Questions on a designed binder and a Chlorella thioredoxin domain-containing protein

The target is a thioredoxin domain-containing protein from Chlorella, and the sequence shown may be one domain of it.

Target sequence: MQAPQLVTPTPLADAAALADALQRDRLQVVELYADWAGPTQALPTFWRKVAMEHGGQLPLDLSTACYEKCHDAPALAGHSSTSQPKFLLFKGGKQVACVEGVDPPGLLAAVNKQLAAASGAAAAHRSSDSEEE

Starting binder sequence: MEEYRRRMKEAGFTDEEIEEMIQENRKEAKRIYGFPTLEEAIEYLKGYFFGEEMIAILEELKQ

Backbone model:
């Protein structure tokens, strides 16, 4: 029985929604797309792969943001336009990676790197808790 | 296209995942064909890993 999780990005309607998303205590992966193009539809298998490698659910928050509607957000200050899509990775409200374009090898590497760092932090917390006997 | 498949395998994608993603990218090219202009669509697709194949699809559809 195949039971893959449907991976549906959360659309972020404006700069305020983006700011709220970036405050969450999880890896935030935001697709920045041009209004005319809409969010990419080329990655459902990609995100399913990531979800399946982590127990069937994404270990991150996946969102989309239209550049033209969110361009005044402080988090996007370094991004002046979108002639091509981008994926921005945030931790703790701070950009930690940018993957130019729809680049599955590059995006997978970036996501795995950030998830490994988060997993290491969780393991460190678990070890500290375990020292309590 | 063979080089792109090889690079996907090196990155850890299975053959099944690669074939599914190729079809997803072909569908994407058809979705954005000519919108807002063909030149803008081509420039956008240069940012895709499979972009050369996708641009070729757009050029075939133009005819």
């Amino acid at each position: 029985m195949q039971a893959p999780q449907l991976v549906t990005p959360t659309p972020l309607a404006d700069a305020a929604a983006l700011a709220d998303a970036l405050q969450r205590d999880r890896l935030q992966v935001v697709e920045l797309y041009a209004d005319w193009a809409g969010p990419t539809q080329a990655l459902p298998t990609f995100w399913r792969k990531v979800a399946m490698e982590h127990g069937g659910q994404l270990p991150l928050d996946l969102s989309t943001a239209c550049y033209e509607k969110c361009h005044d957000a402080p988090a996007l200050a370094g991004h002046s336009s979108t002639s091509q899509p981008k994926f921005l990775l945030f931790k703790g409200g701070k950009q930690v990676a940018c993957v130019e374009g729809v680049d599955p090898p590059g995006l997978l590497a970036a996501v795995n790197k950030q998830l490994a760092a988060a997993s290491g932090a969780a393991a460190a917390h678990r070890s500290s808790d375990s020292e309590e006997e | 296209m063979e080089e792109y498949r090889r690079r996907m395998k090196e990155a850890g994608f299975t053959d099944e995942e690669i074939e599914e993603m190729i079809q997803e990218n072909r569908k994407e090219a058809k979705r954005i064909y000519g919108f807002p202009t063909l030149e803008e669509a081509i420039e956008y697709l240069k940012g895709y890993f499979f972009g050369e194949e996708m641009i070729a699809i757009l050029e075939e559809l133009k005819q």

The structures and effects described here are all computed, read from predicted models of the binding interface; none has been measured.

I wonder if you could help me understand the effect of two mutations made together, A to Y at position 11 and Y to W at position 48, on how well the binder recognises the target. Recognition is predicted to suffer, so the starting design stays as the reference, the best design so far. A11, on the binder's first helix, rests against the target's P105, and Y11 still does. Y48, in the loop after the third helix, touches the target's P85 and V102; W48 keeps both and adds G101. What disappears is a backbone-to-backbone hydrogen bond between the binder's G47 and the target's V102. The extra bulk may fit poorly here, but the pair cannot show which mutation matters.

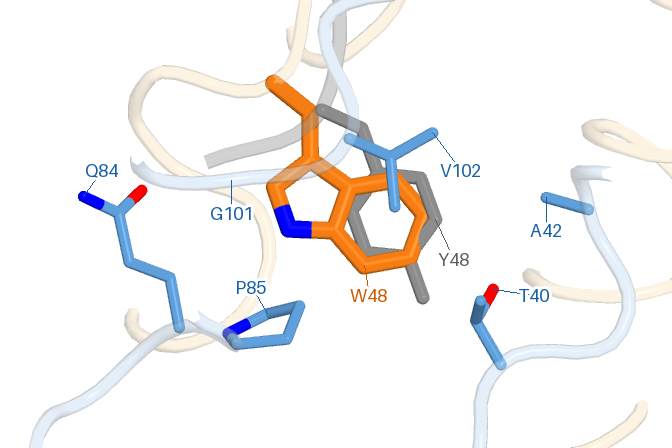
Close-up of Y to W at position 48, near target residues P85, G101 and V102, with the old side chain gray, the new one orange and the target's residues blue. Throughout, dashed lines are the polar contacts of just the one model drawn; the text counts only contacts that most of the models share.

What's the verdict on Y to F at position 48, made alone? Neutral: predicted binding is about the same, and the reference keeps its Y. F48 still lies against the target's V102 but loses P85, and the binder's E28 loses its contact with the target's Q41. Y and F differ only by a hydroxyl group, so the aromatic ring is probably most of what this position offers.

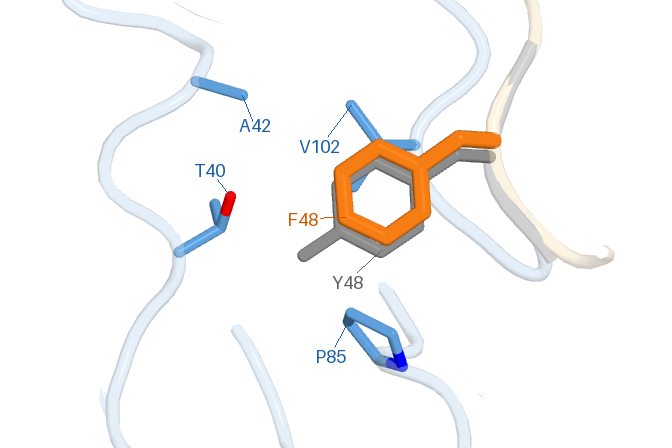
Close-up of Y to F at position 48, with target residues T40, A42, P85 and V102.

Would it be possible for you to tell me how binding shifts, if at all, when the binder carries G to M at position 12, F to M at position 13, F to Y at position 35 and Y to V at position 44? It is predicted to shift sharply downward, and none of the four is kept. M12 preserves the hydrogen bond from its backbone to the target's K49. F13, in the loop after the first helix, sits among the target's F46, K49, P104 and L108, whereas M13 touches only K49. Y35 has only a slight contact with W36, which F35 covers properly. Y44, on the third helix, spans the target's W36, A37, S83, Q84 and P85; V44 reaches just W36 and S83. Lost aromatic surface is a likely reason, though the four cannot be separated.

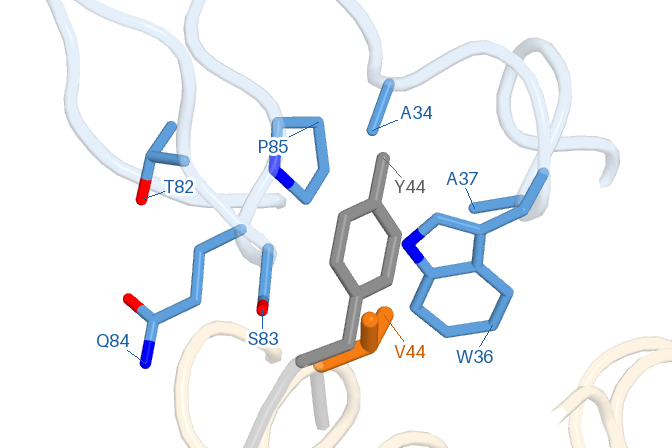
Close-up of Y to V at position 44, with target residues W36, A37, S83, Q84 and P85.

Does combining M to A at position 21, A to V at position 41, K to R at position 46 and F to P at position 49 disrupt the binder's association with the target? Yes, the prediction is of a severe loss, and the reference is unchanged. In the reference, M21 on the second helix nestles against the target's T45, F46 and P104. F49 lies against P104 and P105 and shares a backbone-to-backbone hydrogen bond with V102. A41 and K46, on the third helix, only graze W36 and Q84. With the mutations, the model does not settle on a reliable placement, so the new contacts cannot be read. A21 is much smaller than M21, and proline has no backbone N–H to offer a hydrogen bond; either could contribute.

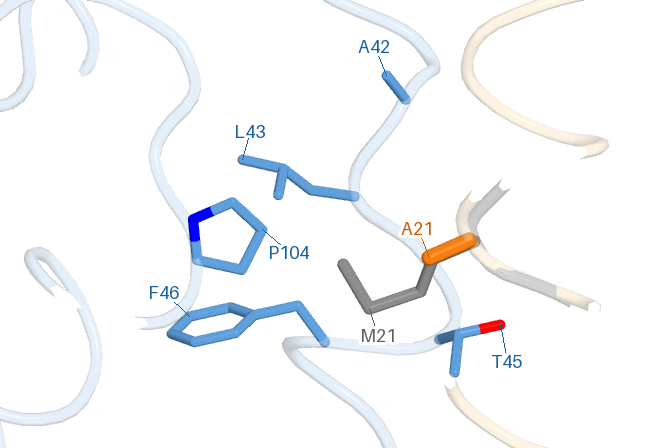
Close-up of M to A at position 21, with target residues T45, F46 and P104.

If E to R were made at both position 20 and position 28, would binding to the target suffer? Yes, binding is predicted to weaken, and both glutamates stay in the reference. Both positions are on the second helix. E20 hydrogen-bonds to the target's T45; R20 still touches T45 but loses that bond and comes close to the target's R48. E28 hydrogen-bonds to T40 and to the backbone of Q41, and also touches A42. R28 bonds instead to the backbone of A37, G38 and P39, while the binder's R31 loses its own bond to the backbone of A37. Like charges near R48 may be part of the cost.

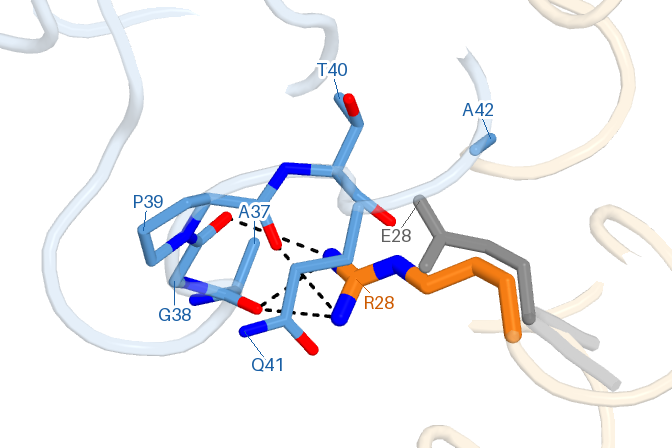
Close-up of E to R at position 28, with target residues A37, G38, P39, T40, Q41 and A42.

I wonder if you could help me understand the effect of N to I at position 25 on how well the binder recognises the target. Recognition is predicted to suffer, and N25 stays. This residue, on the second helix, has only a glancing contact with the target's A42, and I25 has no lasting contact at all. Elsewhere E28 loses Q41 and Y48 loses P85, while F49 gains D103. A greasy side chain with no partner on the target probably brings little benefit, but the direct contacts explain the drop only partly.

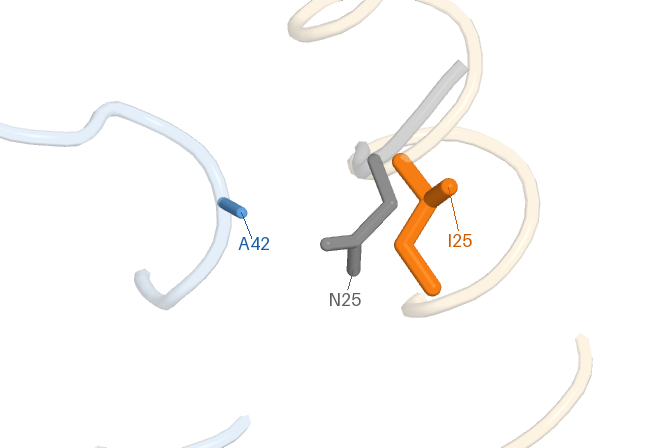
Close-up of N to I at position 25, beside target residue A42.

What's the verdict on Y to P at position 4 together with E to L at position 20? Favourable: binding is predicted to improve, and both mutations are carried into the reference. Position 4, on the first helix, has no lasting contact with the target before or after. At position 20, E20 both touches and hydrogen-bonds to the target's T45, while L20 keeps the touch and gives up the bond. The contacts therefore do not explain the gain, and the trial does not show which mutation brings it.

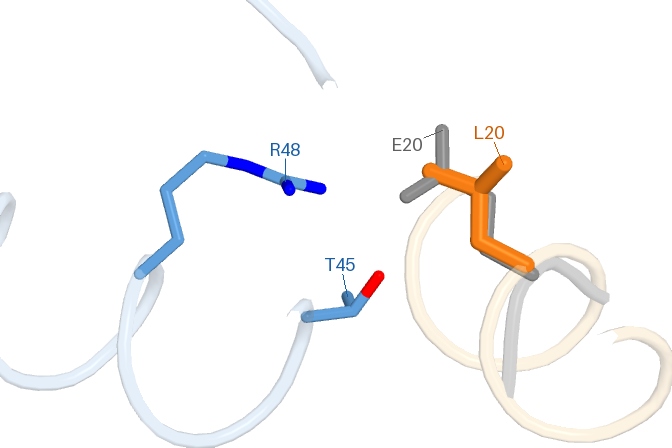
Close-up of E to L at position 20, with target residues T45 and R48.

Would it be possible for you to tell me how binding shifts, if at all, with E to R at position 24, E to T at position 28, E to H at position 40 and F to W at position 49? It is predicted to shift far downward, so the reference holds. E24, on the second helix, touches the target's A42, P44 and T45 and hydrogen-bonds to both the side chain and the backbone of T45. R24 has neither bond, and T28 merely grazes Q41. H40 does gain contact with W36, W49 keeps its backbone bond to V102, and the binder's R7 forms a salt bridge with the target's D103. The lost hydrogen bonds of the two glutamates probably outweigh these gains, although four changes came together.

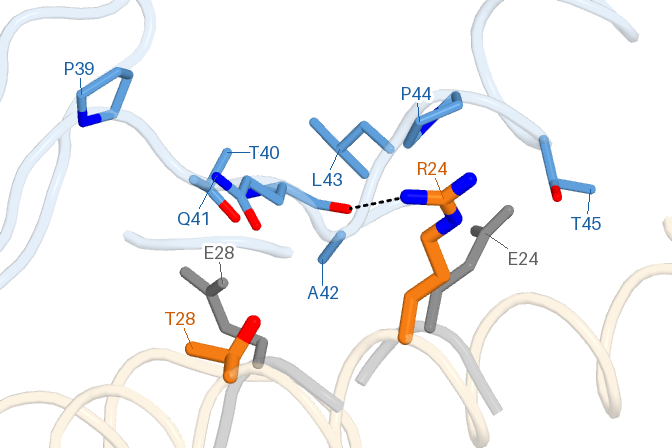
Close-up of E to R at position 24 and E to T at position 28, with target residues T40, Q41, A42, P44 and T45.

Does F to L at position 35 disrupt the binder's association with the target? No, association is predicted to be about the same, and the reference keeps F35. This residue is in the loop after the second helix and rests against the target's W36, as does L35. Both side chains are hydrophobic and sizeable, which may be all this contact needs.

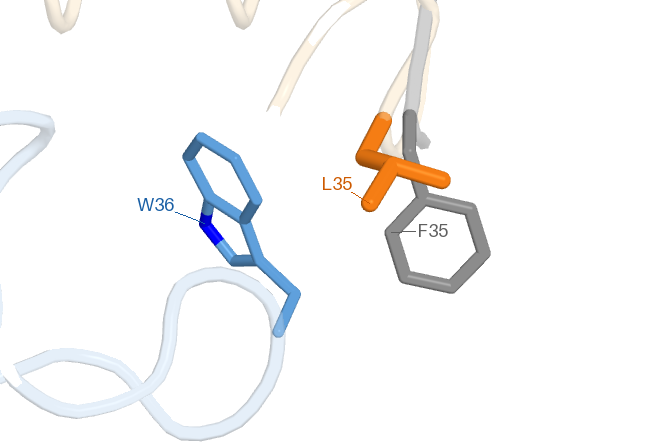
Close-up of F to L at position 35, beside target residue W36.

If A to E were made at position 11, would binding to the target suffer? Yes, a loss is predicted, and A11 stays. E11 still touches the target's P105, as the alanine does, but the binder's R31 loses its contact with Q41. A larger, charged side chain is probably a poor match for a spot where a small, nonpolar one lies against proline.

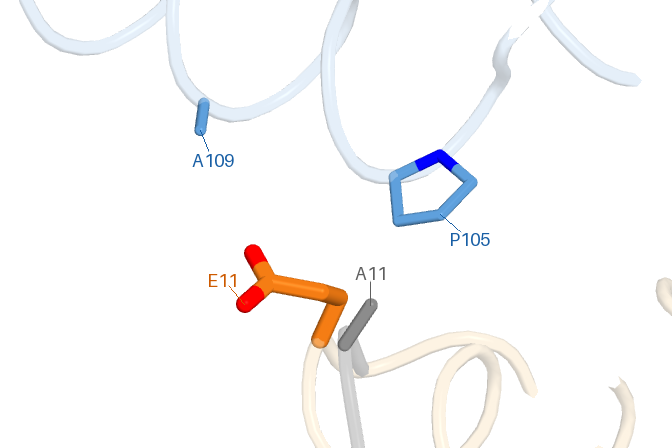
Close-up of A to E at position 11, with target residues P105 and A109.

I wonder if you could help me understand the effect of E to Y at position 24 on how well the binder recognises the target. Recognition is predicted to suffer badly, and E24 remains in the reference. Y24 still touches the target's A42 and P44, but it loses contact with T45 and both hydrogen bonds there. M21 also loses T45, and E28 loses A42. Because this mutation is made alone, the loss can be traced to position 24, where an aromatic ring seems unable to replace the acid's polar contacts.

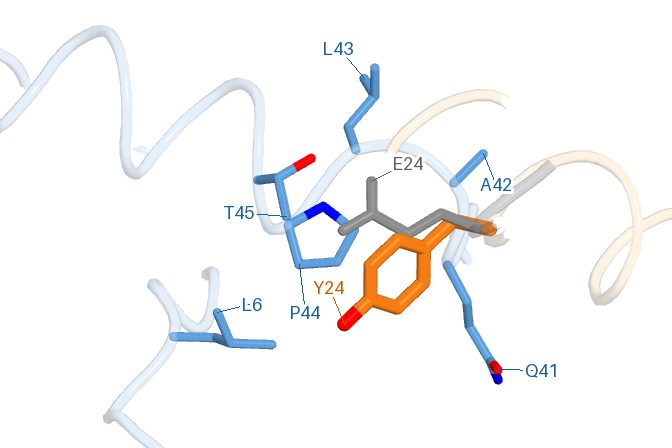
Close-up of E to Y at position 24, with target residues Q41, A42, P44 and T45.

What's the verdict on E to Q at position 28 with Y to R at position 48? Unfavourable, with much weaker binding predicted, and neither is kept. Q28 hydrogen-bonds to the backbone of the target's T40, but it loses the bonds E28 makes to the T40 side chain and the Q41 backbone. R48 keeps the reference's hydrogen bond to T40 and its contact with V102 but loses P85. The backbone bond between G47 and V102 also goes. Losing the acid's charge and the aromatic ring may both hurt; the pair does not say how much each costs.

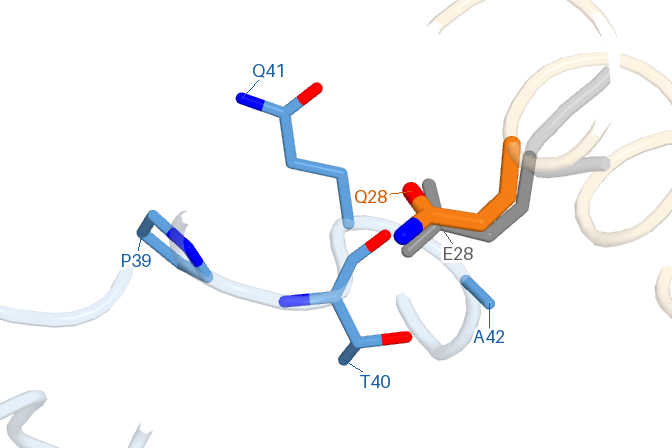
Close-up of E to Q at position 28, with target residues T40, Q41 and A42.

Would it be possible for you to tell me how binding shifts, if at all, when E to K at position 24, E to Q at position 28, Y to F at position 44 and K to Q at position 46 are combined? It is predicted to shift far downward, and the reference does not change. F44 keeps every contact of Y44, and Q46 grazes the target's Q84 just as K46 does. The visible losses are on the second helix: K24 touches Q41 and A42 but drops P44, T45 and both hydrogen bonds, and Q28 keeps only a bond to the backbone of A37. Those two positions are the likelier source of the loss, though the trial does not isolate them.

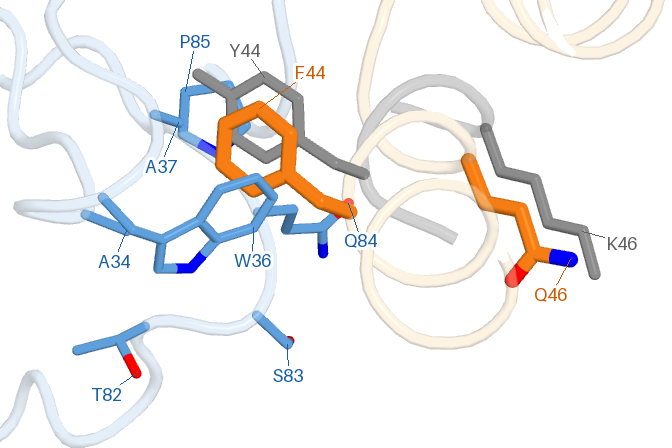
Close-up of Y to F at position 44 and K to Q at position 46, with target residues W36, A37, S83, Q84 and P85.

Does E to K at position 59 disrupt the binder's association with the target? No, association is predicted to be promoted, and K59 joins the reference. The residue lies on the fourth helix and has no lasting contact with the target in either form. The one recorded gain is elsewhere, a hydrogen bond from the binder's E43 to the target's Q84. The contacts offer no direct explanation of how a distant charge reversal would help.

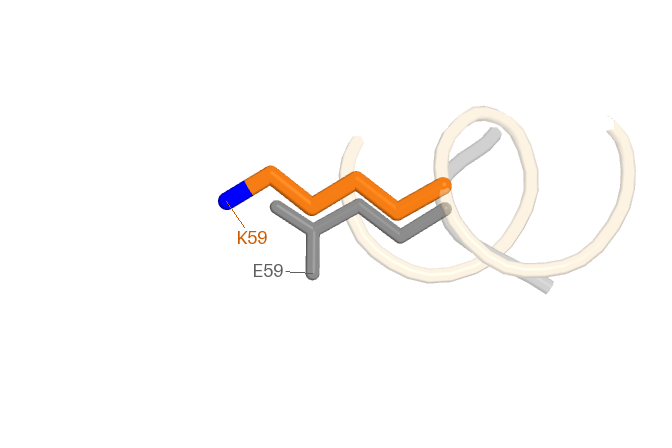
Close-up of E to K at position 59, where no target residue is close enough to be drawn.

If A to R at position 11, R to S at position 31, E to M at position 40 and A to M at position 41 were made together, would binding to the target suffer? Yes, heavily, by prediction, and all four are left out. R11 still touches the target's P105. R31, on the second helix, hydrogen-bonds to the backbone of A37 and lies against Q41; S31 only grazes Q41. M40 touches W36 as lightly as E40 does, while M41 gains a fuller contact there. Serine is probably too short to replace arginine's reach, but the other mutations may share the blame.

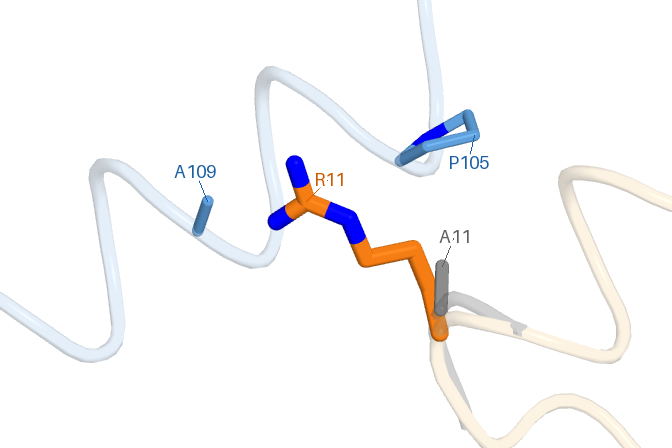
Close-up of A to R at position 11, with target residues P105 and A109.

I wonder if you could help me understand the effect of R to E at position 7, E to Y at position 28, Y to F at position 48 and F to Y at position 49 on how well the binder recognises the target. Recognition is predicted to suffer badly, and the reference stands. E7 grazes P105 as R7 does. F48 and Y49 keep their main contacts, and Y49 adds D103. Y28, however, touches only T40 and bonds to the backbone of A37, losing E28's bonds to T40 and Q41. The binder's I32 also loses W36. Position 28 is a plausible cause, not a proven one.

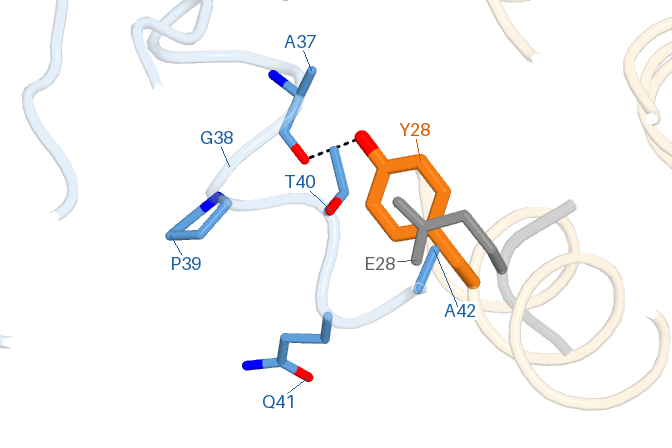
Close-up of E to Y at position 28 in the four-mutation variant, with target residues A37, T40, Q41 and A42.

What's the verdict on E to Y at position 28 when nothing else changes? Unfavourable, with far weaker binding predicted, so E28 stays. Y28 touches T40 and Q41 and hydrogen-bonds to the backbone of A37, but E28's bonds to T40 and the backbone of Q41 are gone, and R31 loses its bond to A37. This isolates the position: tyrosine alone is enough for a large loss, probably because it cannot reproduce the acid's polar contacts.

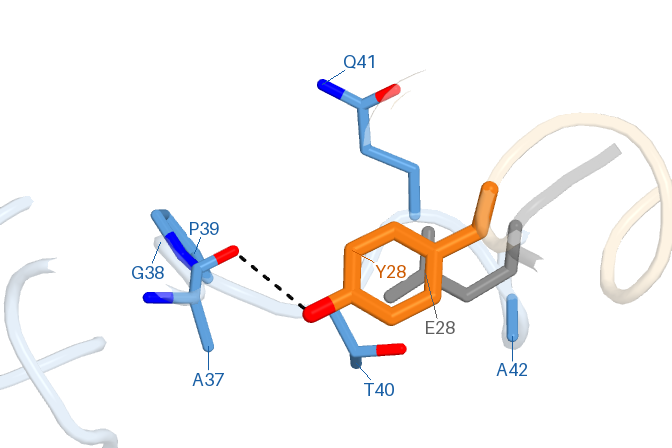
Close-up of E to Y at position 28 as a single mutation, with target residues A37, T40, Q41 and A42.

Would it be possible for you to tell me how binding shifts, if at all, with L to E at position 20 and P to S at position 36? Prediction shows no real shift, and the reference keeps L20 and P36. E20 regains a hydrogen bond to the target's T45 and adds a salt bridge with R48. S36, in the loop after the second helix, still touches W36. Against that, E43 loses its hydrogen bond to Q84. Gains and losses may cancel, and the edge of the site at T45 seems to accept either leucine or glutamate.

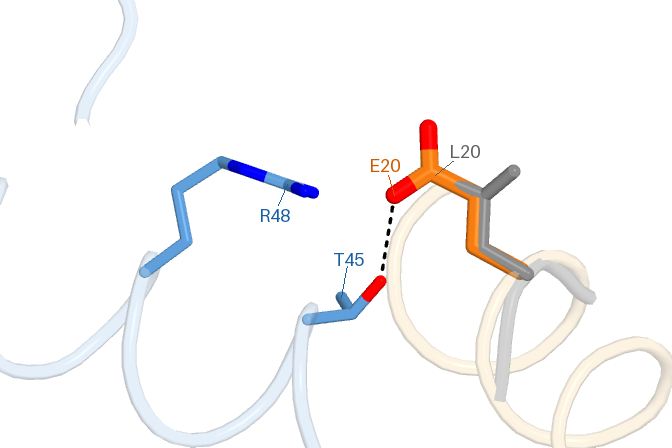
Close-up of L to E at position 20, with target residues T45 and R48.

Does combining Y to A at position 33, G to N at position 34, F to L at position 49 and E to L at position 53 disrupt the binder's association with the target? No, association is predicted to be promoted, and all four enter the reference. Positions 33, 34 and 53 have no lasting contact with the target before or after. L49 keeps F49's backbone bond to V102 and its contacts with P104 and P105. R7 gains a salt bridge with D103 and a firmer contact with P105. That pairing of opposite charges may help, but which mutation deserves credit is unknown.

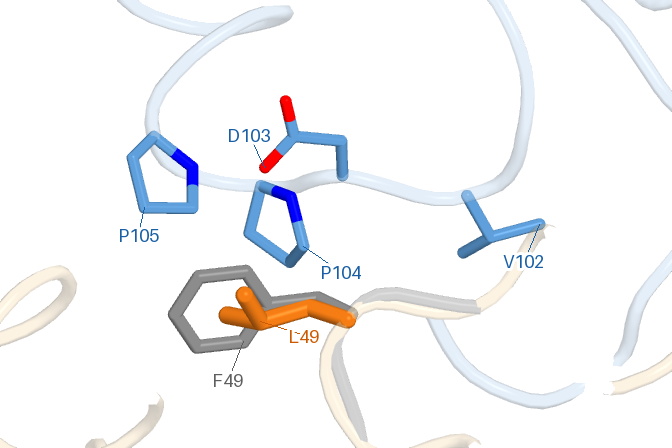
Close-up of F to L at position 49, with target residues V102, D103, P104 and P105.

That last reference is the best design overall, and it is predicted to be far better than the start. It carries P4, L20, A33, N34, L49, L53 and K59.

Final binder sequence: MEEPRRRMKEAGFTDEEIELMIQENRKEAKRIANFPTLEEAIEYLKGYLFGELMIAILKELKQ

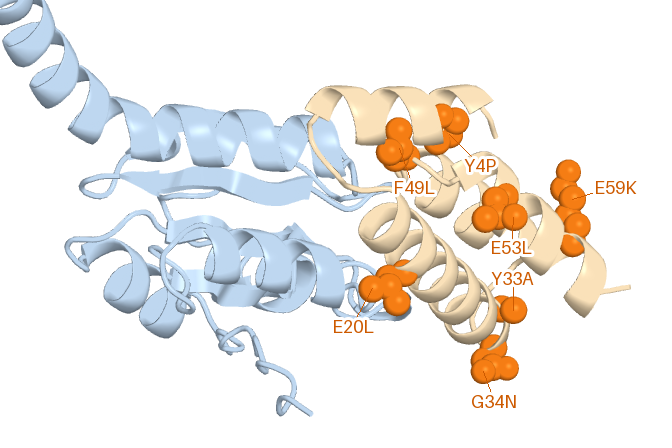
The whole final complex, with the target pale blue, the binder pale orange and the side chains that differ from the start shown as orange spheres.

So what does this target want from a binder? The predictions favor acids at positions 24 and 28, where they hydrogen-bond along the target's T40 to T45 stretch. Tyrosine alone costs a great deal at either one, and every other replacement tried there came in a losing combination. Around the target's W36, they favor hydrophobic cover: F or L at position 35, and a broad aromatic residue at 44. Near F46, P104 and P105, hydrophobic residues at 8, 13, 21 and 49 suit the surface, with a small alanine at 11, where larger residues appear only in losing variants. Position 48 accepts Y or F, while W and R fare poorly in combination. R31 is best left alone, since its bond to A37 is lost in several losing variants. E17 facing K49 and R7 facing D103 make sensible charge pairs, though neither is tested alone. Things to avoid are positive charge at 24 or 28, proline at 49, and the loss of the backbone bonds to V102, all with the caution that these came in mixed variants. Finally, K59 shows that a residue away from the interface can matter in the predictions even when the contacts do not say why.